User: The target is an AcrR family transcriptional regulator from Actinopolymorpha.

Target sequence: MSRSRSELLLDAAISVVAESGLRGLTHRAVDARAEVPSGSTSYYFRTRAALLHGLLGRLLDLDERDTTRLGEAQPDATEQDRAEPPEPPTSPDLDTLTDAWTRLFQYWLGPGRERLRARYALYLEGRHHPELREMLDTASARIVAGAEQFLTAVGAPAPERDAPFLIALLDGILYDQVIRADPPADGAELRRRIEVVLRAVWRPAPPEAESAVE

Starting binder: DDDDDEFTEEEKERQREIFGEENFNKVMDLLRQLRALAEEDDDDDDIFDDYRFVVRALRFAIEKPGDGSPYFVFFLILYLIAAIRKRRRRR

The two are predicted to dock like this:
Amino acid sequence: MSRSRSELLLDAAISVVAESGLRGLTHRAVDARAEVPSGSTSYYFRTRAALLHGLLGRLLDLDERDTTRLGEAQPDATEQDRAEPPEPPTSPDLDTLTDAWTRLFQYWLGPGRERLRARYALYLEGRHHPELREMLDTASARIVAGAEQFLTAVGAPAPERDAPFLIALLDGILYDQVIRADPPADGAELRRRIEVVLRAVWRPAPPEAESAVE
Amino acid sequence: DDDDDEFTEEEKERQREIFGEENFNKVMDLLRQLRALAEEDDDDDDIFDDYRFVVRALRFAIEKPGDGSPYFVFFLILYLIAAIRKRRRRR
Repeated sequence: MSRSRSELLLDAAISVVAESGLRGLTHRAVDARAEVPSGSTSYYFRTRAALLHGLLGRLLDLDERDTTRLGEAQPDATEQDRAEPPEPPTSPDLDTLTDAWTRLFQYWLGPGRERLRARYALYLEGRHHPELREMLDTASARIVAGAEQFLTAVGAPAPERDAPFLIALLDGILYDQVIRADPPADGAELRRRIEVVLRAVWRPAPPEAESAVE
Repeated sequence: DDDDDEFTEEEKERQREIFGEENFNKVMDLLRQLRALAEEDDDDDDIFDDYRFVVRALRFAIEKPGDGSPYFVFFLILYLIAAIRKRRRRR
């Protein structure tokens, strides 16, 4: 199953933004990068807003495909060297969750690095464009809402307060690794950072929360 | 008849509507894999705890759907993948 023409153009747009920032994103630049006839991008994305909206949608779609690839990925050779705290399993296991996020981050910081550069260019520059700012705020709110639902499901103590915090902290790790680190942190260090973040929002505070009384 | 099915056909239809067909298929396949691993080891309660958590989380998602539900399911898919890998490392 091959990419549609619009997907091919949006992937080229990702490359343009990753290399040249949002300022470099034009229909002509996308046509040139995709090696398609002049006018091709404007046929599928009539306005800059449509192109930017399509670009955001493509980034999210590619992230979804990454979960499929992780399910088929090769055995992870770098198993953790942490002490195993044996906790009763009444909720999802923090170590399992940390491993899941670490594998995803390793993919994003490796093969997915270009997409991360494009994403951060959109976030940093896009707030100066009124039509893009609303789209970015909407996309961010949906991600935070999903994180809130997840924190609620795992029994985290403050899902509403901590969902935006969790997303911000995870982005901080990725931003640092994409913009500053060369080379990226190795898998063990990356895992350690992710665990710190997850533990900050995951573990309930000492129980002054309610204890059910009959 | 459906001792392999955790969800009614009505629940499955709602899950498809809320999560999308592709995410629904991924989740059901991963749940099936996790259940099969649990059946190979009758005394491993940890596998069943992960399985039960995800089933409860998916019911929560269809009872209280929202704009964030696809991302919620994305996080559940990540957890499922890790849980399966943990159980398949070498046995």

Model: All structures and effects described here come from computation, not from experiment.

User: What happens with Tyr71 to Phe in the binder's fourth helix? The tyrosine rests against the target's Arg142 and Ile143.

Model: This design ranks far lower than the start, which remains the working design. Phenylalanine touches the same target residues, so its contacts do not explain the drop. Since the edit removes only a hydroxyl, that polar group probably matters here.

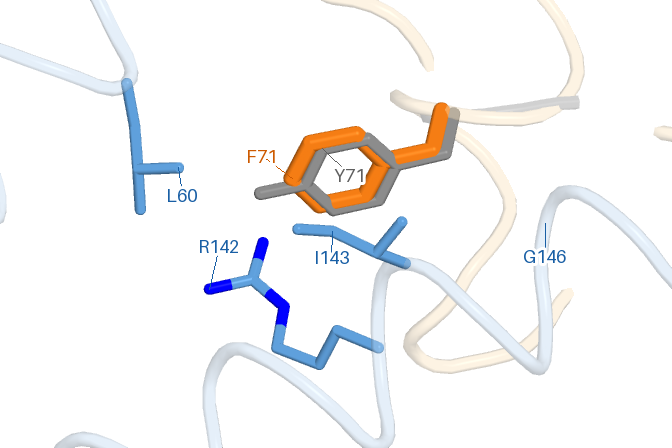
Tyr71 to Phe, with the old side chain gray, the new one orange, and target residues Leu60, Arg142, Ile143 and Gly146 blue. Only one of the repeated predictions is pictured each time, with dashes for its possible hydrogen bonds; some don't hold up in repeat predictions, and the text doesn't count them.

User: On the same helix, binder Phe74 touches the target's Thr67 and Leu104. What about Phe74 to Leu?

Model: The binder is predicted to bind more tightly, and this becomes the working design. Leu74 keeps target Thr67 and meets Glu64 instead of Leu104. Elsewhere, binder Lys26 gains a hydrogen bond to the backbone of target Thr68, and binder Glu22 no longer sits near the like-charged Glu64. The smaller side chain may let the helices settle together more comfortably.

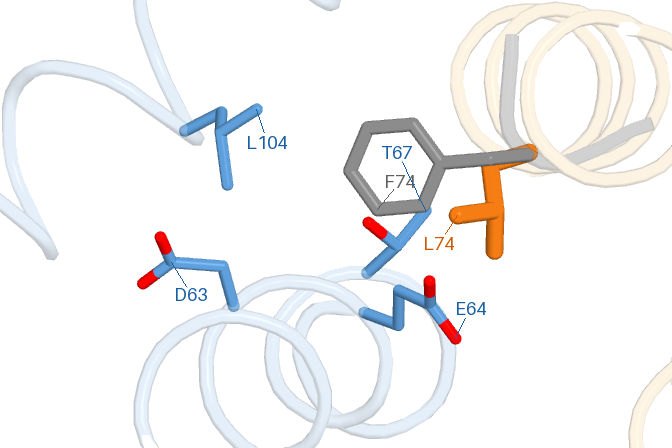
Phe74 to Leu beside target Asp63, Glu64, Thr67 and Leu104.

User: Phe60, in the binder's third helix, leans on target Thr152. How does Phe60 to Leu fare?

Model: The modelled interaction gets stronger, so the working design now carries both Leu60 and Leu74. Leu60 has no lasting contact with the target, and binder Ala82 loses target Thr96. However, binder Asp46 now reaches target Pro89, and binder Asp49 forms a backbone hydrogen bond with target Ser91. The benefit seems indirect, perhaps from better seating of the third helix against that target loop.

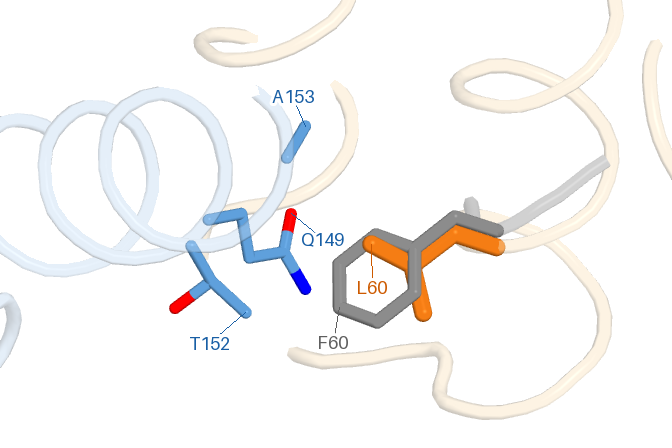
Phe60 to Leu with target Gln149, Thr152 and Ala153.

User: Also in the third helix, binder Asp50 hydrogen-bonds to target Ser91 through both backbone and side chain. What does Asp50 to Ser do?

Model: It is expected to reduce affinity greatly and is not kept. Ser50 loses hold of the target and the binder shifts, giving up contacts with target Thr68 and Pro89 while binder Tyr71 picks up target Asp63 and Trp108. The longer, charged aspartate probably anchors the loop in a way serine cannot.

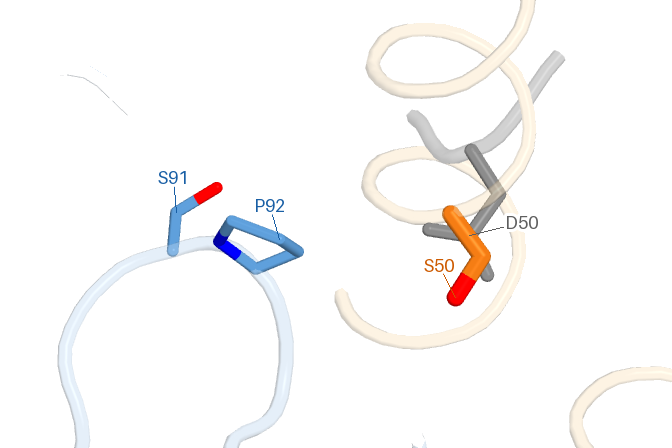
Asp50 to Ser near target Ser91 and Pro92.

User: Phe75, in the binder's fourth helix, sits among the target's Trp101, Gly146, Ala147 and Phe150. What follows from Phe75 to Met?

Model: Predicted binding is much weaker than for the working design, so Phe75 stays. Methionine still touches the target's Trp101 and Phe150 but not Gly146 or Ala147, and the binder also loses contacts at target Pro89 and Ser91. A flexible chain apparently fills this pocket less well than a broad, flat ring.

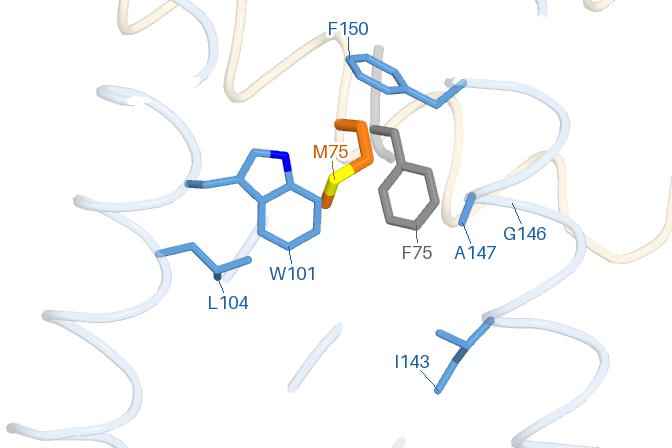
Phe75 to Met amid target Trp101, Leu104, Ile143, Gly146, Ala147 and Phe150.

User: One turn earlier, binder Phe72 lies against target Gly146, Gln149, Phe150 and Ala153. How about Phe72 to His?

Model: The design ranks far lower and is set aside. Histidine keeps target Gln149 and hydrogen-bonds to the backbone of Phe150, but the rest of the ring's packing disappears. On this largely nonpolar patch, a hydrogen bond is probably a poor trade for hydrophobic coverage.

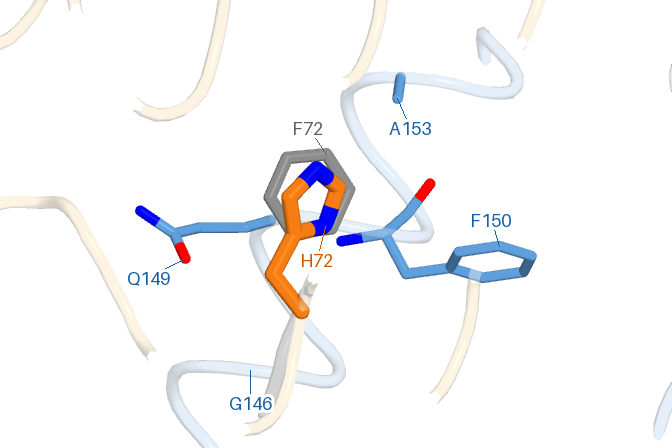
Phe72 to His alongside target Gly146, Gln149, Phe150 and Ala153.

User: Ala61, in the binder's third helix, has no consistent contact with the target. What is the effect of Ala61 to Gly?

Model: It ranks far below the working design, so alanine is retained. The predictions cannot place this binder reliably on the target, leaving no contacts to interpret. Glycine makes a backbone more flexible and removes a methyl group, so it may undermine the helix or the binder's internal packing.

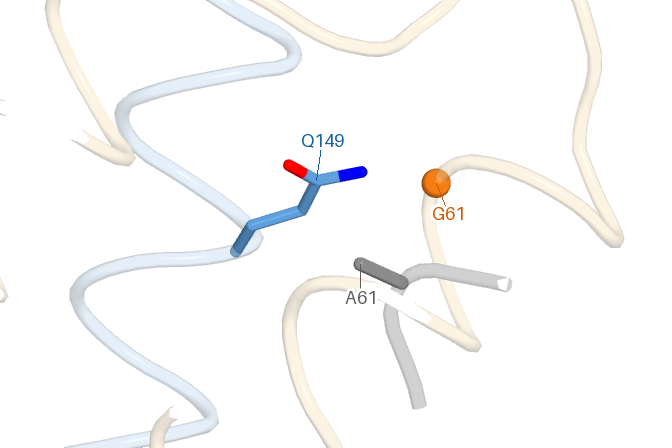
Ala61 to Gly, shown with target Gln149.

User: And Asp42 to Pro? This aspartate lies in a binder loop, without a regular partner on the target.

Model: The modelled interaction is essentially unchanged, and the working design keeps Asp42. Proline does not engage the target either. The loop presumably accommodates both the stiffer backbone and the lost charge.

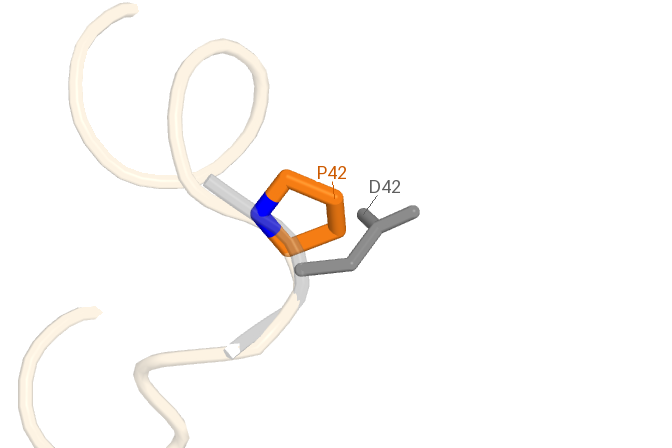
Asp42 to Pro, with no target residue near enough to draw.

User: Back at the binder ring that contacts target Trp101, Gly146, Ala147 and Phe150, what does Phe75 to Leu give?

Model: This binder is predicted to bind more weakly, and the edit is dropped, though it costs less than methionine. Leucine likewise holds the target's Trp101 and Phe150 while losing Gly146 and Ala147. A new salt bridge from binder Arg89 to target Glu79 does not make up the difference. Leucine is suitably hydrophobic but probably too short to span the pocket.

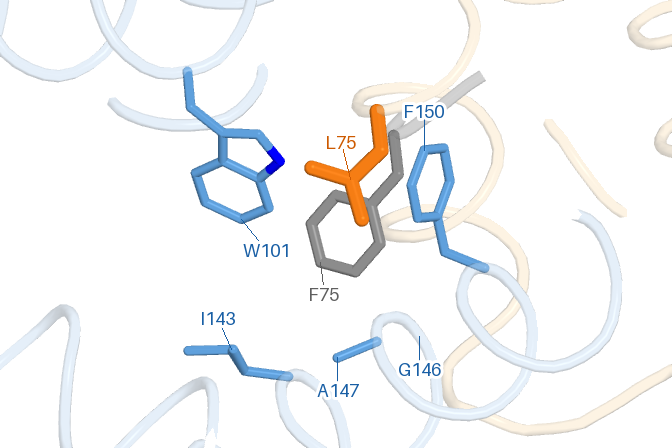
Phe75 to Leu among target Trp101, Ile143, Gly146, Ala147 and Phe150.

User: Arg56, in the binder's third helix, only grazes target Ala153. How does Arg56 to Lys compare?

Model: It ranks about level with the working design, which stays as it is. Lysine makes no persistent target contact. It preserves the positive charge, and the glancing touch it gives up likely contributes little.

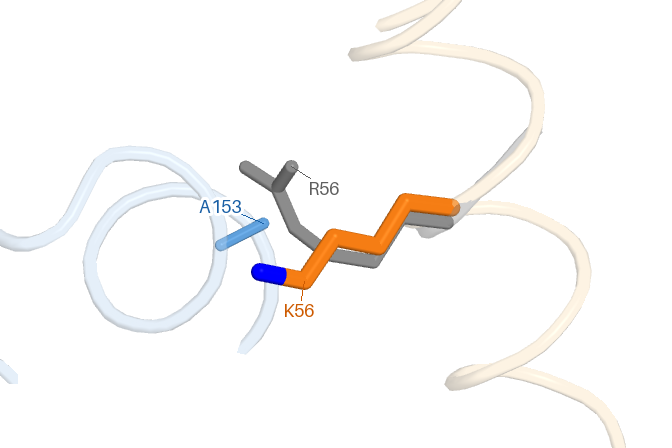
Arg56 to Lys next to target Ala153.

User: Lys86, late in the binder's fourth helix, forms a salt bridge with target Asp93. What about Lys86 to Arg?

Model: The edit is expected to reduce affinity, so lysine stays. Arginine keeps the salt bridge and adds a hydrogen bond and packing with target Thr96, so the contacts do not account for the loss. Its bulkier charged end may be harder to accommodate here.

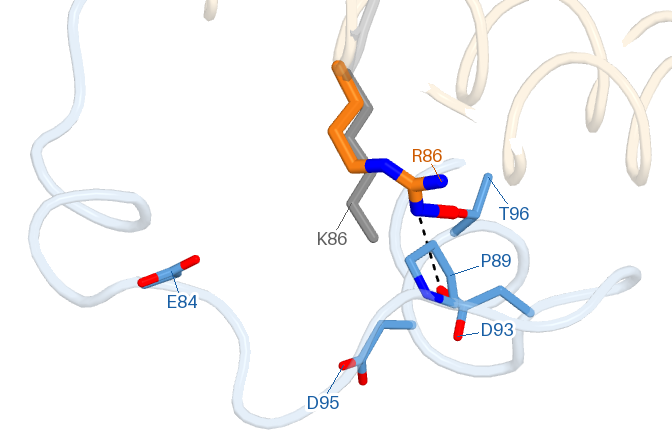
Lys86 to Arg with target Glu84, Pro89, Asp93, Asp95 and Thr96.

User: In the loop before the fourth helix, binder Lys64 makes a backbone hydrogen bond with target Gln149. What comes of Lys64 to Asn?

Model: Predicted affinity hardly moves, and the edit is not carried forward. Asn64 merely brushes target Gln149, which suggests that neither the lysine side chain nor that hydrogen bond is essential.

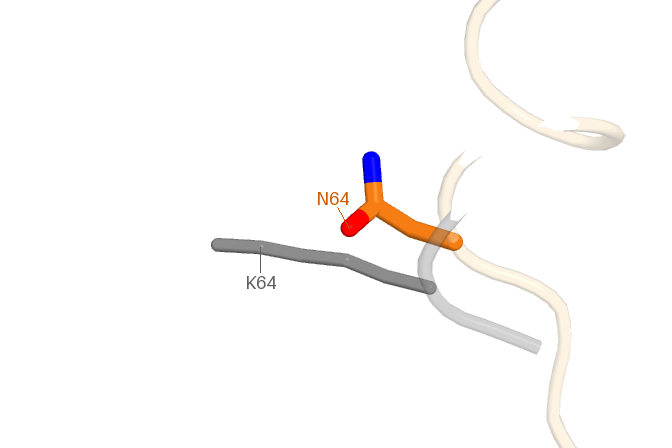
Lys64 to Asn, with no target residue within drawing range.

User: Tyr79, in the binder's fourth helix, nestles against target Pro92, Thr96 and Leu97 and hydrogen-bonds to the backbone of Asp93. What does Tyr79 to Phe do?

Model: The modelled interaction gets much weaker, and the working design keeps tyrosine. Phenylalanine retains target Thr96 and Leu97 but loses Pro92 and the hydrogen bond. Other binder contacts with target Thr68, Pro89 and Ser91 also slip. The hydroxyl likely fastens the binder to the target's loop.

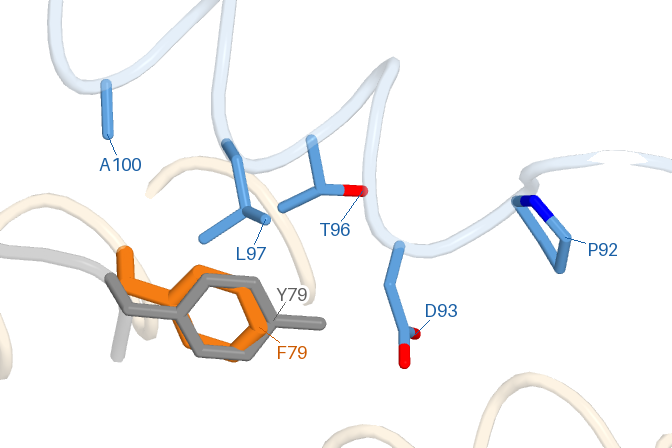
Tyr79 to Phe beside target Pro92, Asp93, Thr96, Leu97 and Ala100.

User: How does the binder respond to Phe75 to His, where phenylalanine meets target Trp101, Gly146, Ala147 and Phe150?

Model: It is predicted to bind far more weakly, so Phe75 remains. Histidine reaches only the target's Trp101 and Phe150, and contacts at target Pro89 and Ser91 are lost as well. Methionine, leucine and histidine all miss Gly146 and Ala147, suggesting that the pocket needs phenylalanine's size and shape together with its nonpolar character.

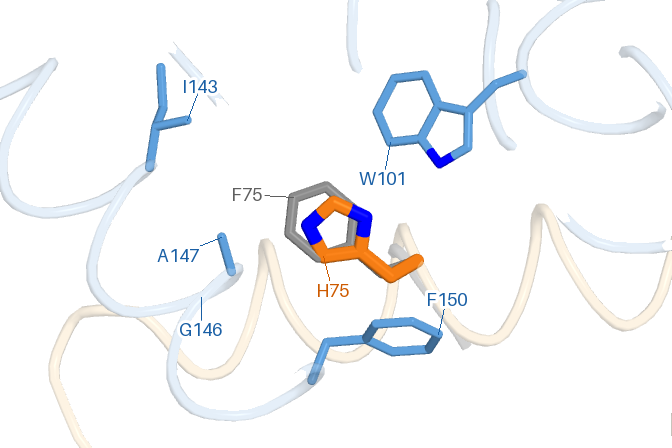
Phe75 to His amid target Trp101, Ile143, Gly146, Ala147 and Phe150.

User: Binder Leu74 touches target Glu64 and Thr67. With Leu60 now present, what happens with Leu74 to Phe?

Model: The design ranks lower, so Leu74 stays. The ring regains target Leu104 and leaves Glu64, while binder Lys26 and Ile77 lose their contacts with target Thr68. Leucine is thus favored with either residue at binder position 60, possibly because it lets Lys26 reach the backbone of Thr68.

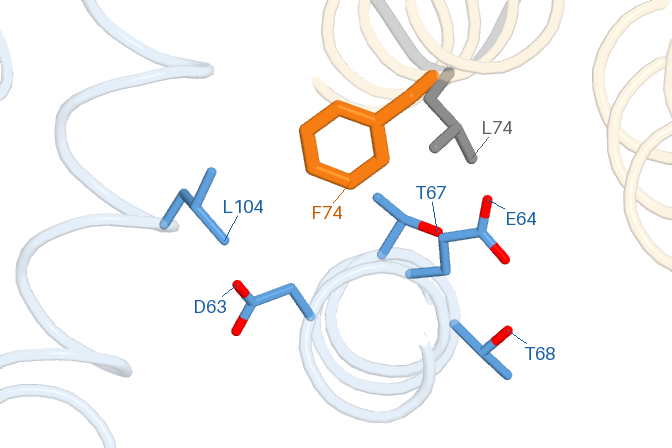
Leu74 to Phe near target Asp63, Glu64, Thr67, Thr68 and Leu104.

User: Which design is best overall?

Model: The working design with Phe60 to Leu and Phe74 to Leu ranks far higher than the start, and its interface is predicted with confidence.

Final binder: DDDDDEFTEEEKERQREIFGEENFNKVMDLLRQLRALAEEDDDDDDIFDDYRFVVRALRLAIEKPGDGSPYFVLFLILYLIAAIRKRRRRR

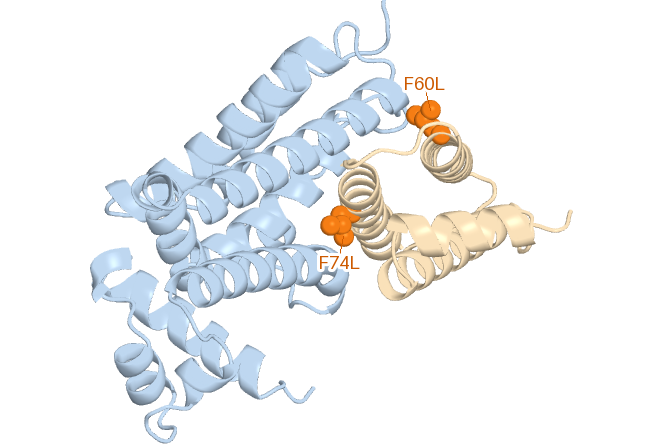
The final complex, with the target pale blue, the binder pale orange, and the edited Leu60 and Leu74 side chains as orange spheres.

User: What does this target want from a binder?

Model: The predictions favor a hydrophobic face on the binder's fourth helix, with phenylalanine at 72 and 75 covering the target surface around Trp101, Gly146 and Phe150. They favor tyrosine on either side: in the final model, binder Tyr71 hydrogen-bonds to target Glu64, and binder Tyr79 to the backbone of target Asp93. Along the target's loop, the preferred polar anchors are binder Asp50 for Ser91 and binder Lys86 for Asp93.

At binder positions 60 and 74, leucine ranks above phenylalanine, while 42, 56 and 64 tolerate the edits tried. The predictions argue against removing either tyrosine hydroxyl, putting smaller or more polar side chains at 72 or 75, shortening Asp50 to serine, swapping Lys86 for arginine, or placing glycine in the helix at 61.